# Editing a nanobody against a Couchioplanes caeruleus phosphotransferase

Target phosphotransferase, possibly a single domain of the protein: MVALSSESVAAWSGIELVERLAGGARNEVVLARRGGRRVVVRRSARSLAALEWELDLLNHLASHGIGVPRLVATDDGRRHVDGVQVHEFVDGRRPRDRPDRQR

Starting nanobody (VHH): QVQLQESGGGLVQAGGSLRLSCAASGNIFSIAGMGWYRQAPGKEREFVAGITSGGKTYYADSVKGRFTISRDNAKNTVYLQMNSLKPEDTAVYYCAVEKVDRSGGGGLKTYWGQGTQVTVSS

A model of the two together, with the target as the first chain:
Amino acid sequence: MVALSSESVAAWSGIELVERLAGGARNEVVLARRGGRRVVVRRSARSLAALEWELDLLNHLASHGIGVPRLVATDDGRRHVDGVQVHEFVDGRRPRDRPDRQR
Amino acid sequence: QVQLQESGGGLVQAGGSLRLSCAASGNIFSIAGMGWYRQAPGKEREFVAGITSGGKTYYADSVKGRFTISRDNAKNTVYLQMNSLKPEDTAVYYCAVEKVDRSGGGGLKTYWGQGTQVTVSS
Repeated sequence: MVALSSESVAAWSGIELVERLAGGARNEVVLARRGGRRVVVRRSARSLAALEWELDLLNHLASHGIGVPRLVATDDGRRHVDGVQVHEFVDGRRPRDRPDRQR
Repeated sequence: QVQLQESGGGLVQAGGSLRLSCAASGNIFSIAGMGWYRQAPGKEREFVAGITSGGKTYYADSVKGRFTISRDNAKNTVYLQMNSLKPEDTAVYYCAVEKVDRSGGGGLKTYWGQGTQVTVSS
């Protein structure tokens, strides 16, 4: 598996890789920018089924008003390419960046 | 927090079947899905199967057609029916619950059960 590079994110226009973050055991995580906004680029070594499972869970939570990192689709609307996914950056250390209520 | 109680592991001969159960209790609000992972000695924990709160199911390729995940919503319980077991299915099987995690970068946090041993002998 090749390290994340500009080629790895070619399907998303405007991604500029910034710095590698600490990943989990099965993930490579890189902080990046897109149009002045921070995004997180992840590459998972997990199976396709596990990746689709995780993405559908996040979508389910978002559809119920739960604040989770939003997926940034490729320019042509795909959720992931070769195990790579891009999400909006969510700063977990901010005291008021999560909603307290659901509807 | 959420508590997970697993059962159903054991020793079985190749070709046999086992059914695992996992009941979730305690803080079950915002559970997005439940599932099963397994870890063989010397290997990393790997995804086996998952089921969303809406009932959609997911399987690792290595278990498709042999394992079936299901849930009982009233009991907050997930089941894993394991048929046609092979020696390579030998592992500790962990129940997992995925909940919202607003402090992390991924949006989900996994809560793990204690694990139940499945041993498939040839």

The site centers on a target helix running from about A49 to L61. Target W53, L57, L58 and L61 offer nonpolar surface, bordered by the polar E52, D56 and H60. The starting binder meets this helix with all three CDRs and framework F47, while its E44 forms a salt bridge with target R26.

All structures and binding effects here are model predictions, and experiments might show otherwise. Both chains are numbered sequentially, without an antibody numbering scheme. Edits always refer to the binder, and each round is compared with the baseline, the best design so far.

## Round 1: S30H

Binder S30, in CDR1, has no stable contact with the target. The S30H variant's affinity is estimated to be close to that of the baseline, which stays unchanged. Histidine finds no steady partner either, so this position probably lies outside the working interface.

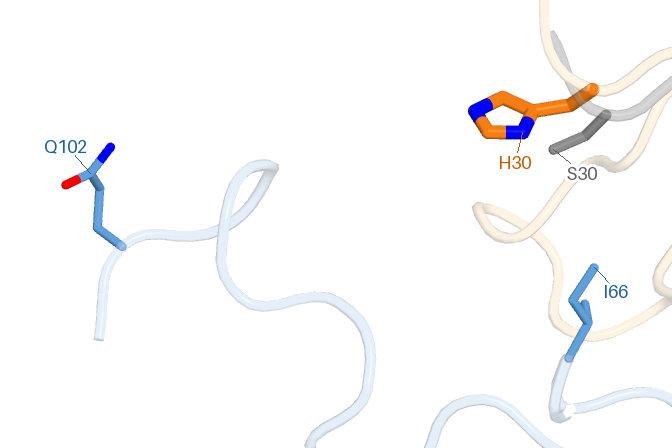
S30H near target I66 and Q102, with the old side chain in gray, the new one in orange and target residues in blue. These views use one predicted model apiece and draw its polar contacts as dashes; the discussion ignores those that don't recur across predictions.

## Round 2: A32Q, S53D, R102K

Binder A32 rests against target L57 and L61, S53 hydrogen-bonds to target H60, and R102 skims the loops around target G67 and G92. The edits are predicted to reduce target engagement and are dropped. The variant has no reliable docking position. A larger polar group against the leucines, or an aspartate near target D56, could be responsible, but the effects cannot be separated.

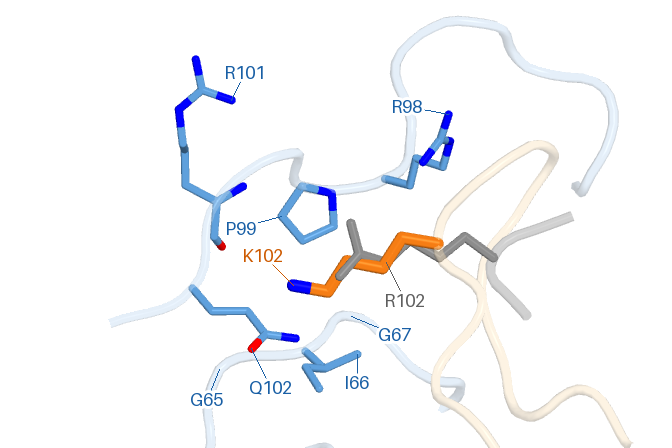
R102K overlaid on the earlier pose, near target I66, G67 and P99.

## Round 3: T52G

Binder T52, in CDR2, packs against target L57. With T52G, the binder is expected to bind much more tightly, and this variant becomes the baseline. Glycine only grazes target W53 and L57, but the neighboring binder I51 gains a backbone hydrogen bond to target W53. Removing a branched, partly polar side chain may let the CDR2 backbone settle against the helix.

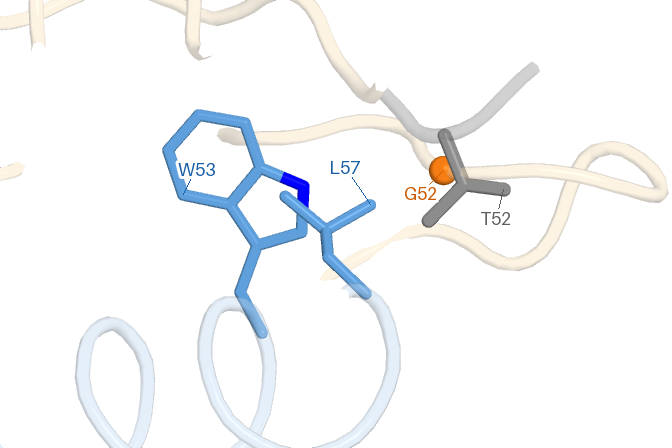
T52G beside target W53 and L57.

## Round 4: V100T

Binder V100, in CDR3, contacts target L61 and I66. V100T is predicted to be strongly affinity-reducing and is discarded. Threonine touches target L61 and V68, and binder A32 and Y37 gain packing on target L57 and W53, respectively. However, the I51 hydrogen bond disappears, as does the packing of binder Y58 on target E52. Because threonine resembles valine in shape, the likely cost is a hydroxyl placed in nonpolar surroundings.

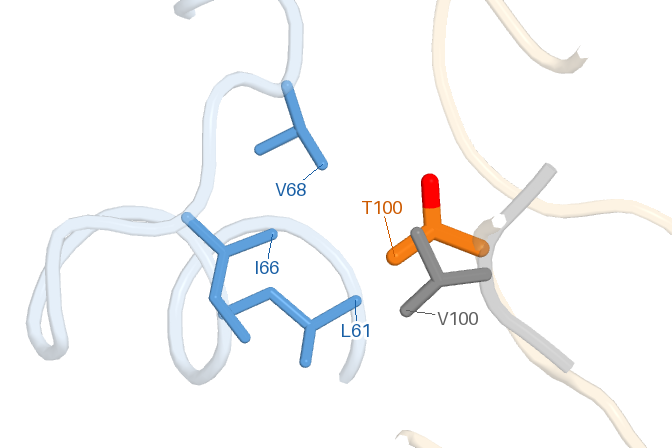
V100T with target L61, I66 and V68.

## Round 5: I31T, K56R, G105P

Binder I31 has no lasting target contact, K56 forms a salt bridge with target D56, and G105 brushes target P69. The variant is likely to bind far less avidly than the baseline and is not kept. Its placement on the target is uncertain. Arginine preserves the positive charge, whereas proline restricts the CDR3 backbone, making G105P a plausible but unproven cause.

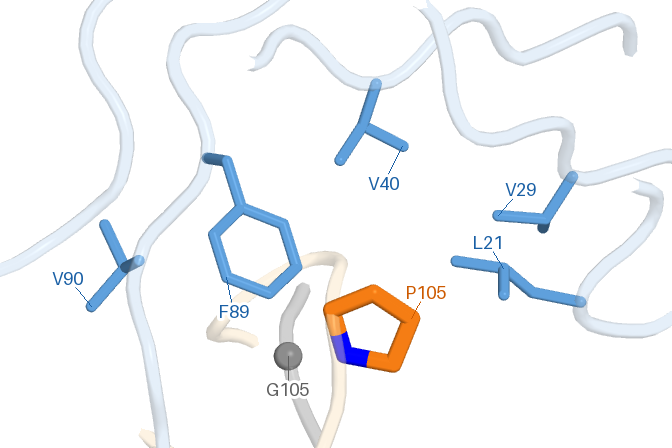
G105P near target L21, V40 and V90.

## Round 6: G52R

Binder G52 lies in light contact with target W53 and L57. G52R greatly weakens predicted binding, so glycine stays. No dependable pose emerges. A long, charged side chain is probably hard to accommodate where CDR2 approaches these nonpolar residues.

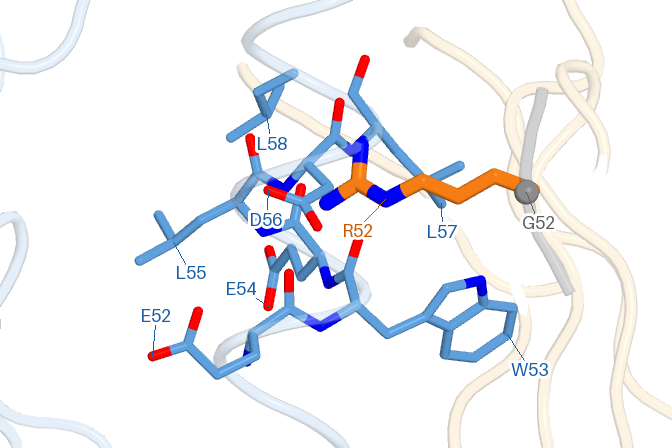
G52R superimposed on the earlier pose, with target W53, D56 and L57.

## Round 7: G33V, G50D, G106I

Binder G33 lightly touches target W53 and L57, G50 grazes target W53, and G106 skims target R42, L58 and P69. The variant's affinity is estimated to be far below that of the baseline, and the edits are dropped. The model cannot place this binder with confidence. Any of these glycines may provide clearance or a backbone conformation that larger residues cannot.

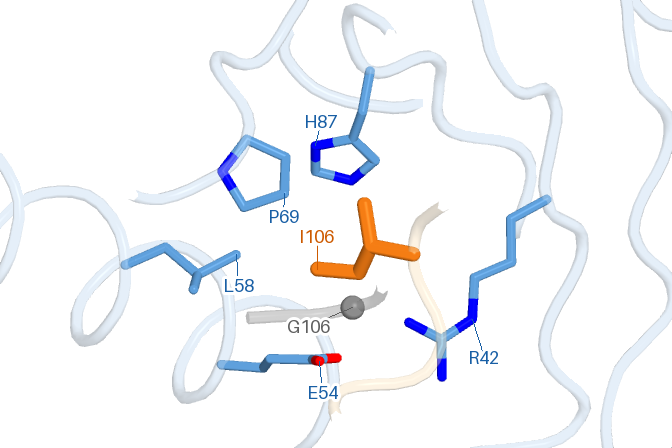
G106I among target R42, L58 and P69.

## Round 8: Y58D, G106V, L108M

Binder Y58 packs on target E52, W53 and D56 and hydrogen-bonds to that aspartate. G106 sits lightly against target R42, L58 and P69, while L108 contacts target L57 and L58. Predicted engagement falls sharply, and the baseline stands. No convincing complex is obtained. Y58D trades an aromatic ring for a negative charge beside two target acids, a likely penalty, although the other edits may contribute.

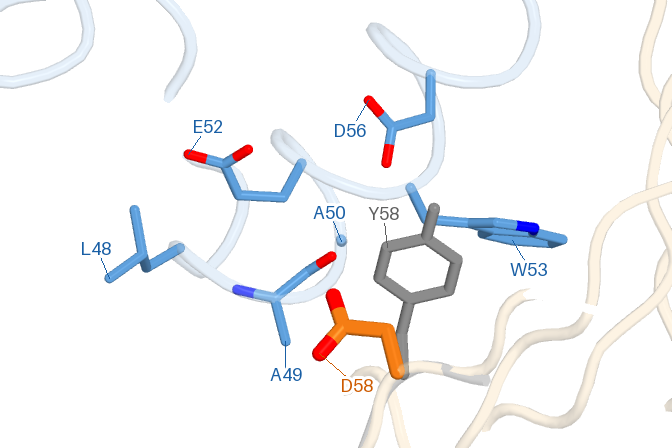
Y58D laid onto the earlier pose, facing target E52, W53 and D56.

## Round 9: G52W, Y58V, Y59M

Binder G52 grazes target W53 and L57, Y58 lies across target E52, W53 and D56, and Y59 just reaches target A49. With these edits, the binder is expected to bind much less tightly, and none is retained. The docking geometry is unresolved. Tryptophan may crowd the helix, and valine can supply neither the ring nor the hydroxyl of tyrosine, but no edit is tested alone.

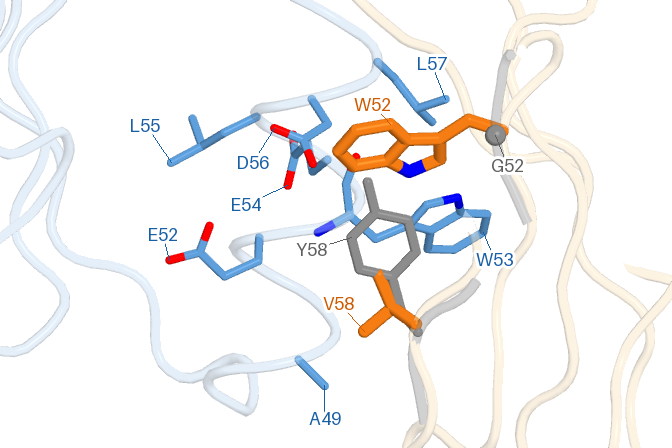
Y58V and G52W overlaid on the earlier pose, along target E52, W53, D56 and L57.

## Round 10: G35P, G50Y, G106Y

Binder G35 and G50 both make slight contact with target W53, as G106 does with target R42, L58 and P69. The combination is predicted to be strongly affinity-reducing and is set aside. It yields no trustworthy pose. The tyrosines may not fit, and proline may disturb the binder strand at position 35. As in round 7, light contact need not mean spare room.

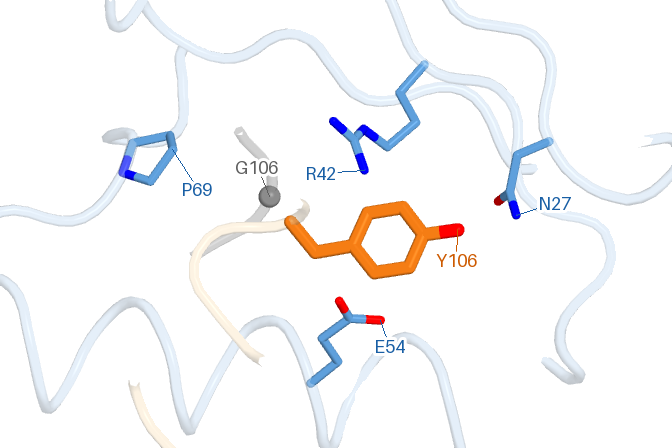
G106Y superimposed on the earlier pose, near target R42, E54 and P69.

## Round 11: E98W

Binder E98, in CDR3, packs against target W53 and L57. The E98W variant is likely to bind far less avidly than the baseline and is rejected. Without a reliable pose, there are no contacts to explain the loss. The rigid indole ring may fit poorly in a space that accepts a slender, flexible side chain.

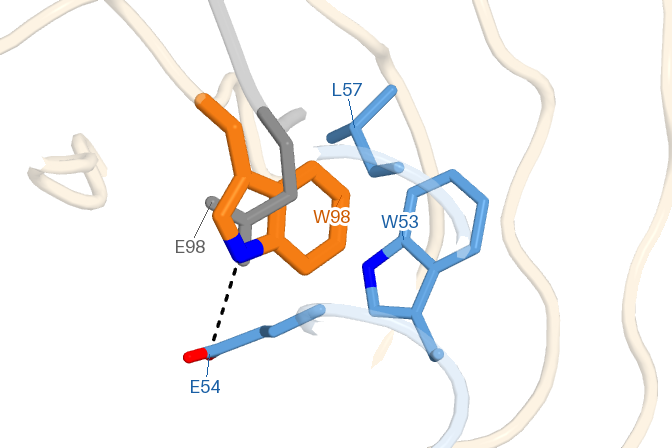
E98W next to target W53, E54 and L57.

## Round 12: S53I, V100P, G107F

Binder S53 hydrogen-bonds to target H60, V100 packs on target L61 and I66, and G107 brushes target L58, V68 and P69. Together the edits improve predicted binding, and all enter the baseline.

Binder I53 now packs on target L57 and H60, P100 on target L61 and V68, and F107 on target V40, R42, P69 and H87. Binder E98 gains a salt bridge to target R46 but loses its packing on target L57, and binder A32 loses its packing on target L61. The phenyl ring covers surface that glycine left mostly bare, which could explain the gain, although credit belongs to the set.

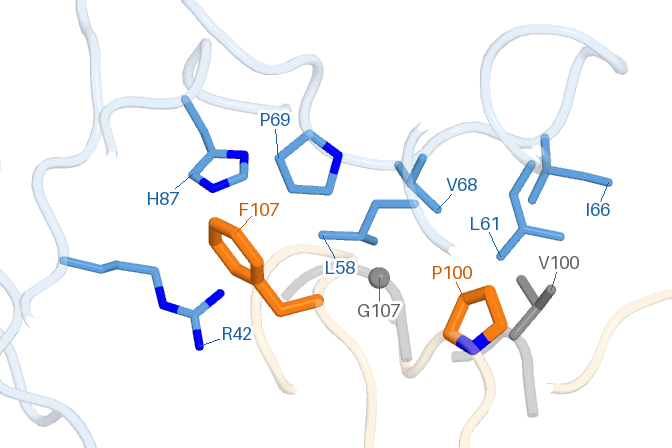
G107F and V100P with target R42, L61, V68, P69 and H87.

## Round 13: I31L, A32V, L108D

Binder I31 grazes target L57 and L61, A32 lightly touches target L57, and L108 packs on target E54, L57 and L58. The variant's affinity is estimated to be much lower than that of the baseline, which is retained.

The pose shifts. Binder L31 reaches target I66 and V32 still grazes target L57, but D108 has no stable partner. Binder F107 loses target R42, P69 and H87, and binder E98 comes close to the like-charged target E54. A new salt bridge (binder D101 to target R42) and backbone hydrogen bond (binder S103 to target V90) apparently fail to compensate. Introducing a carboxylate beside leucines and a glutamate is the most plausible trigger, though it is not isolated.

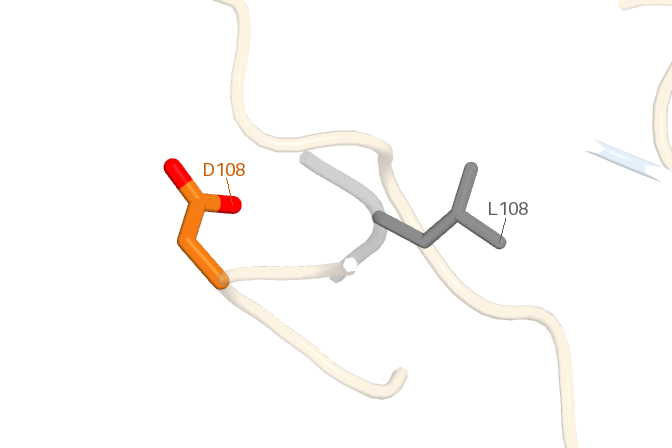
L108D with the old binder laid onto the new pose and no target residue near enough to draw.

## Round 14: S103N, G104D, G105H

Binder S103 and G104 have no steady target partners, and G105 skims target P69 and V90. Predicted engagement is comparable to the baseline, so the edits are not adopted. Binder H105 packs on target L21, while N103 and D104 remain unengaged. This stretch of CDR3 seems peripheral enough to tolerate polar substitutions.

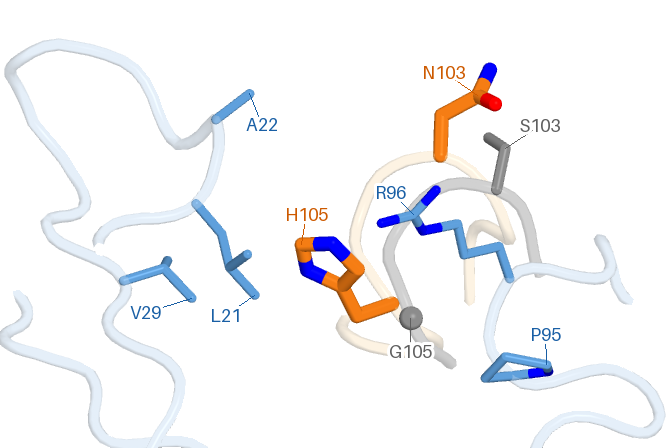
G105H and S103N near target L21, A22 and V29.

## Round 15: G52L

In the current baseline, binder G52 makes only slight contact with target W53. With G52L, the binder is expected to bind about as tightly, and glycine is kept. Leucine packs on target W53, D56 and L57, but binder I53 loses its packing on target L57 and binder Y37 its hydrogen bond to target R46. These changes may cancel. Size alone therefore does not seem to govern position 52: shape and polarity probably matter, as may the intervening edits.

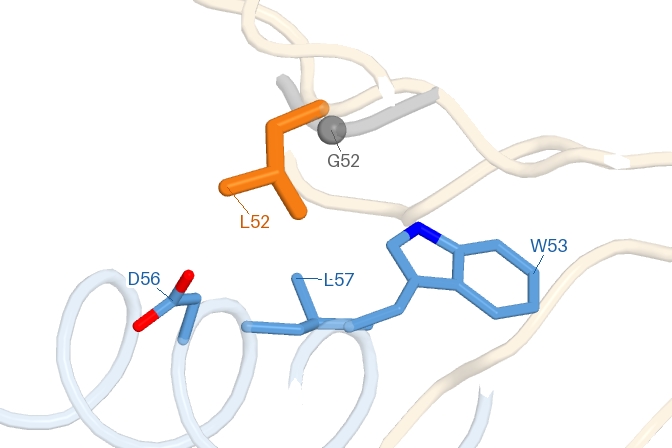
G52L against target W53, D56 and L57.

## Round 16: I53W, E98R, G104L

Binder I53 packs on target L57 and H60, E98 contacts target W53 and forms a salt bridge with target R46, and G104 has no steady partner. The combination is predicted to be affinity-enhancing and becomes the baseline.

Binder W53 both packs on and hydrogen-bonds to target H60, while L104 remains unengaged. Binder R98 lies along target W53 and L57 and forms a salt bridge with target E54, despite approaching the like-charged target R46. Binder A32 regains target L61, whereas Y37 loses its hydrogen bond to target R46 and L108 its packing on target E54. Arginine may suit this spot by combining a nonpolar stem with a charged tip, but its contribution is not isolated.

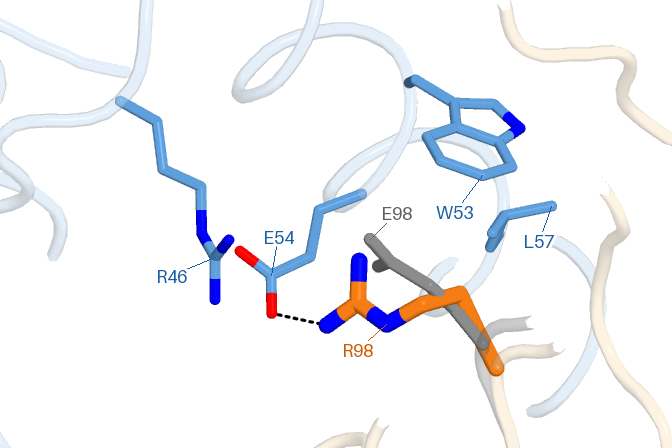
E98R among target R46, W53, E54 and L57.

## Round 17: F107L

Binder F107 packs against target V40, R42, L58, P69 and H87. The F107L variant is likely to bind far less avidly than the baseline, so phenylalanine stays. Leucine keeps target R42, P69 and H87 but no longer packs on V40 or L58, and binder E44 gains packing on target R26. Hydrophobicity alone appears insufficient here, with the breadth of the ring probably needed to span the pocket.

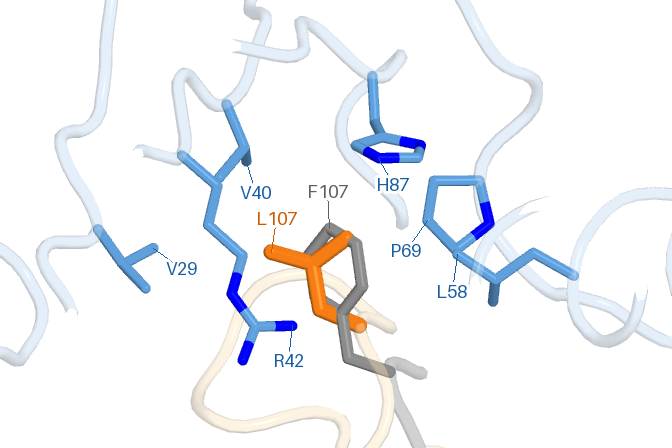
F107L surrounded by target V40, R42, L58, P69 and H87.

## Round 18: W53I

Binder W53 rests on target H60 and hydrogen-bonds to it. W53I has little effect on predicted binding, and tryptophan is retained. Isoleucine exchanges the hydrogen bond for packing across target L57, H60 and L61. Binder Y37 gains packing on target W53, and R98 and L108 on target E54, while A32 loses target L61 and R98 loses target L57. The near tie suggests that the round 16 gain comes mainly from E98R or G104L, with E98R likelier because it contacts the target.

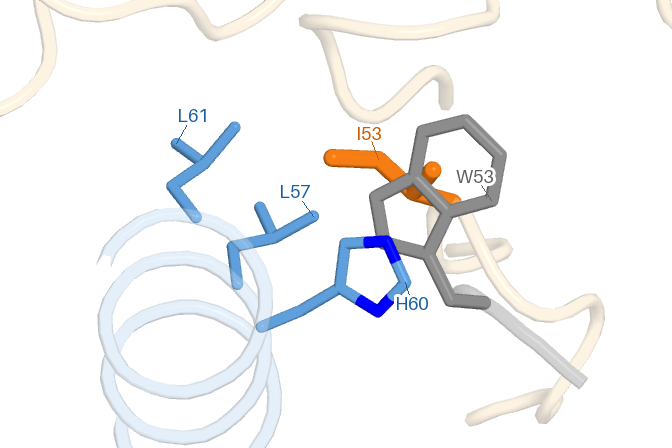
W53I beside target L57, H60 and L61.

## The best design

The round 16 design is the best overall, carrying T52G, S53W, E98R, V100P, G104L and G107F. It is predicted to bind far better than the starting nanobody, with a confidently modelled interface.

Final sequence: QVQLQESGGGLVQAGGSLRLSCAASGNIFSIAGMGWYRQAPGKEREFVAGIGWGGKTYYADSVKGRFTISRDNAKNTVYLQMNSLKPEDTAVYYCAVRKPDRSLGGFLKTYWGQGTQVTVSS

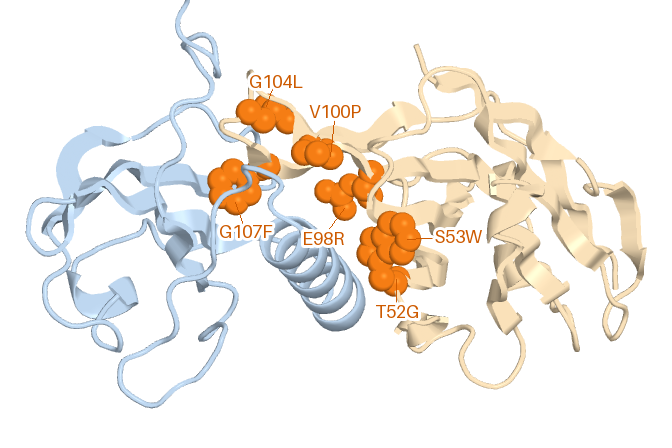
The final complex, with the target in pale blue, the binder in pale orange and side chains that differ from the start as orange spheres.

## What the predictions favor

The predictions favor nonpolar coverage of the target helix, supplied by binder A32, F47, P100 and L108 across target W53, L57, L58 and L61. They also favor an aromatic ring at binder position 107, spanning target V40, R42, L58, P69 and H87.

Around this core, the preferred design pairs binder K56 with target D56, R98 with target E54, and E44 with target R26, while binder Y58 adds a ring and a hydrogen bond along the helix. Glycine at binder position 52 appears to let the I51 backbone reach target W53, although leucine performs comparably in a later baseline. Binder position 53 accepts tryptophan or isoleucine against target H60, and positions 30, 103 and 104 offer little direct contact.

The single edits to avoid are threonine or arginine at binder position 52, tryptophan at 98, threonine at 100 and leucine at 107. Combined edits argue less directly against acids at binder positions 58 and 108, and against replacing the glycines at 33, 35, 50 and 106.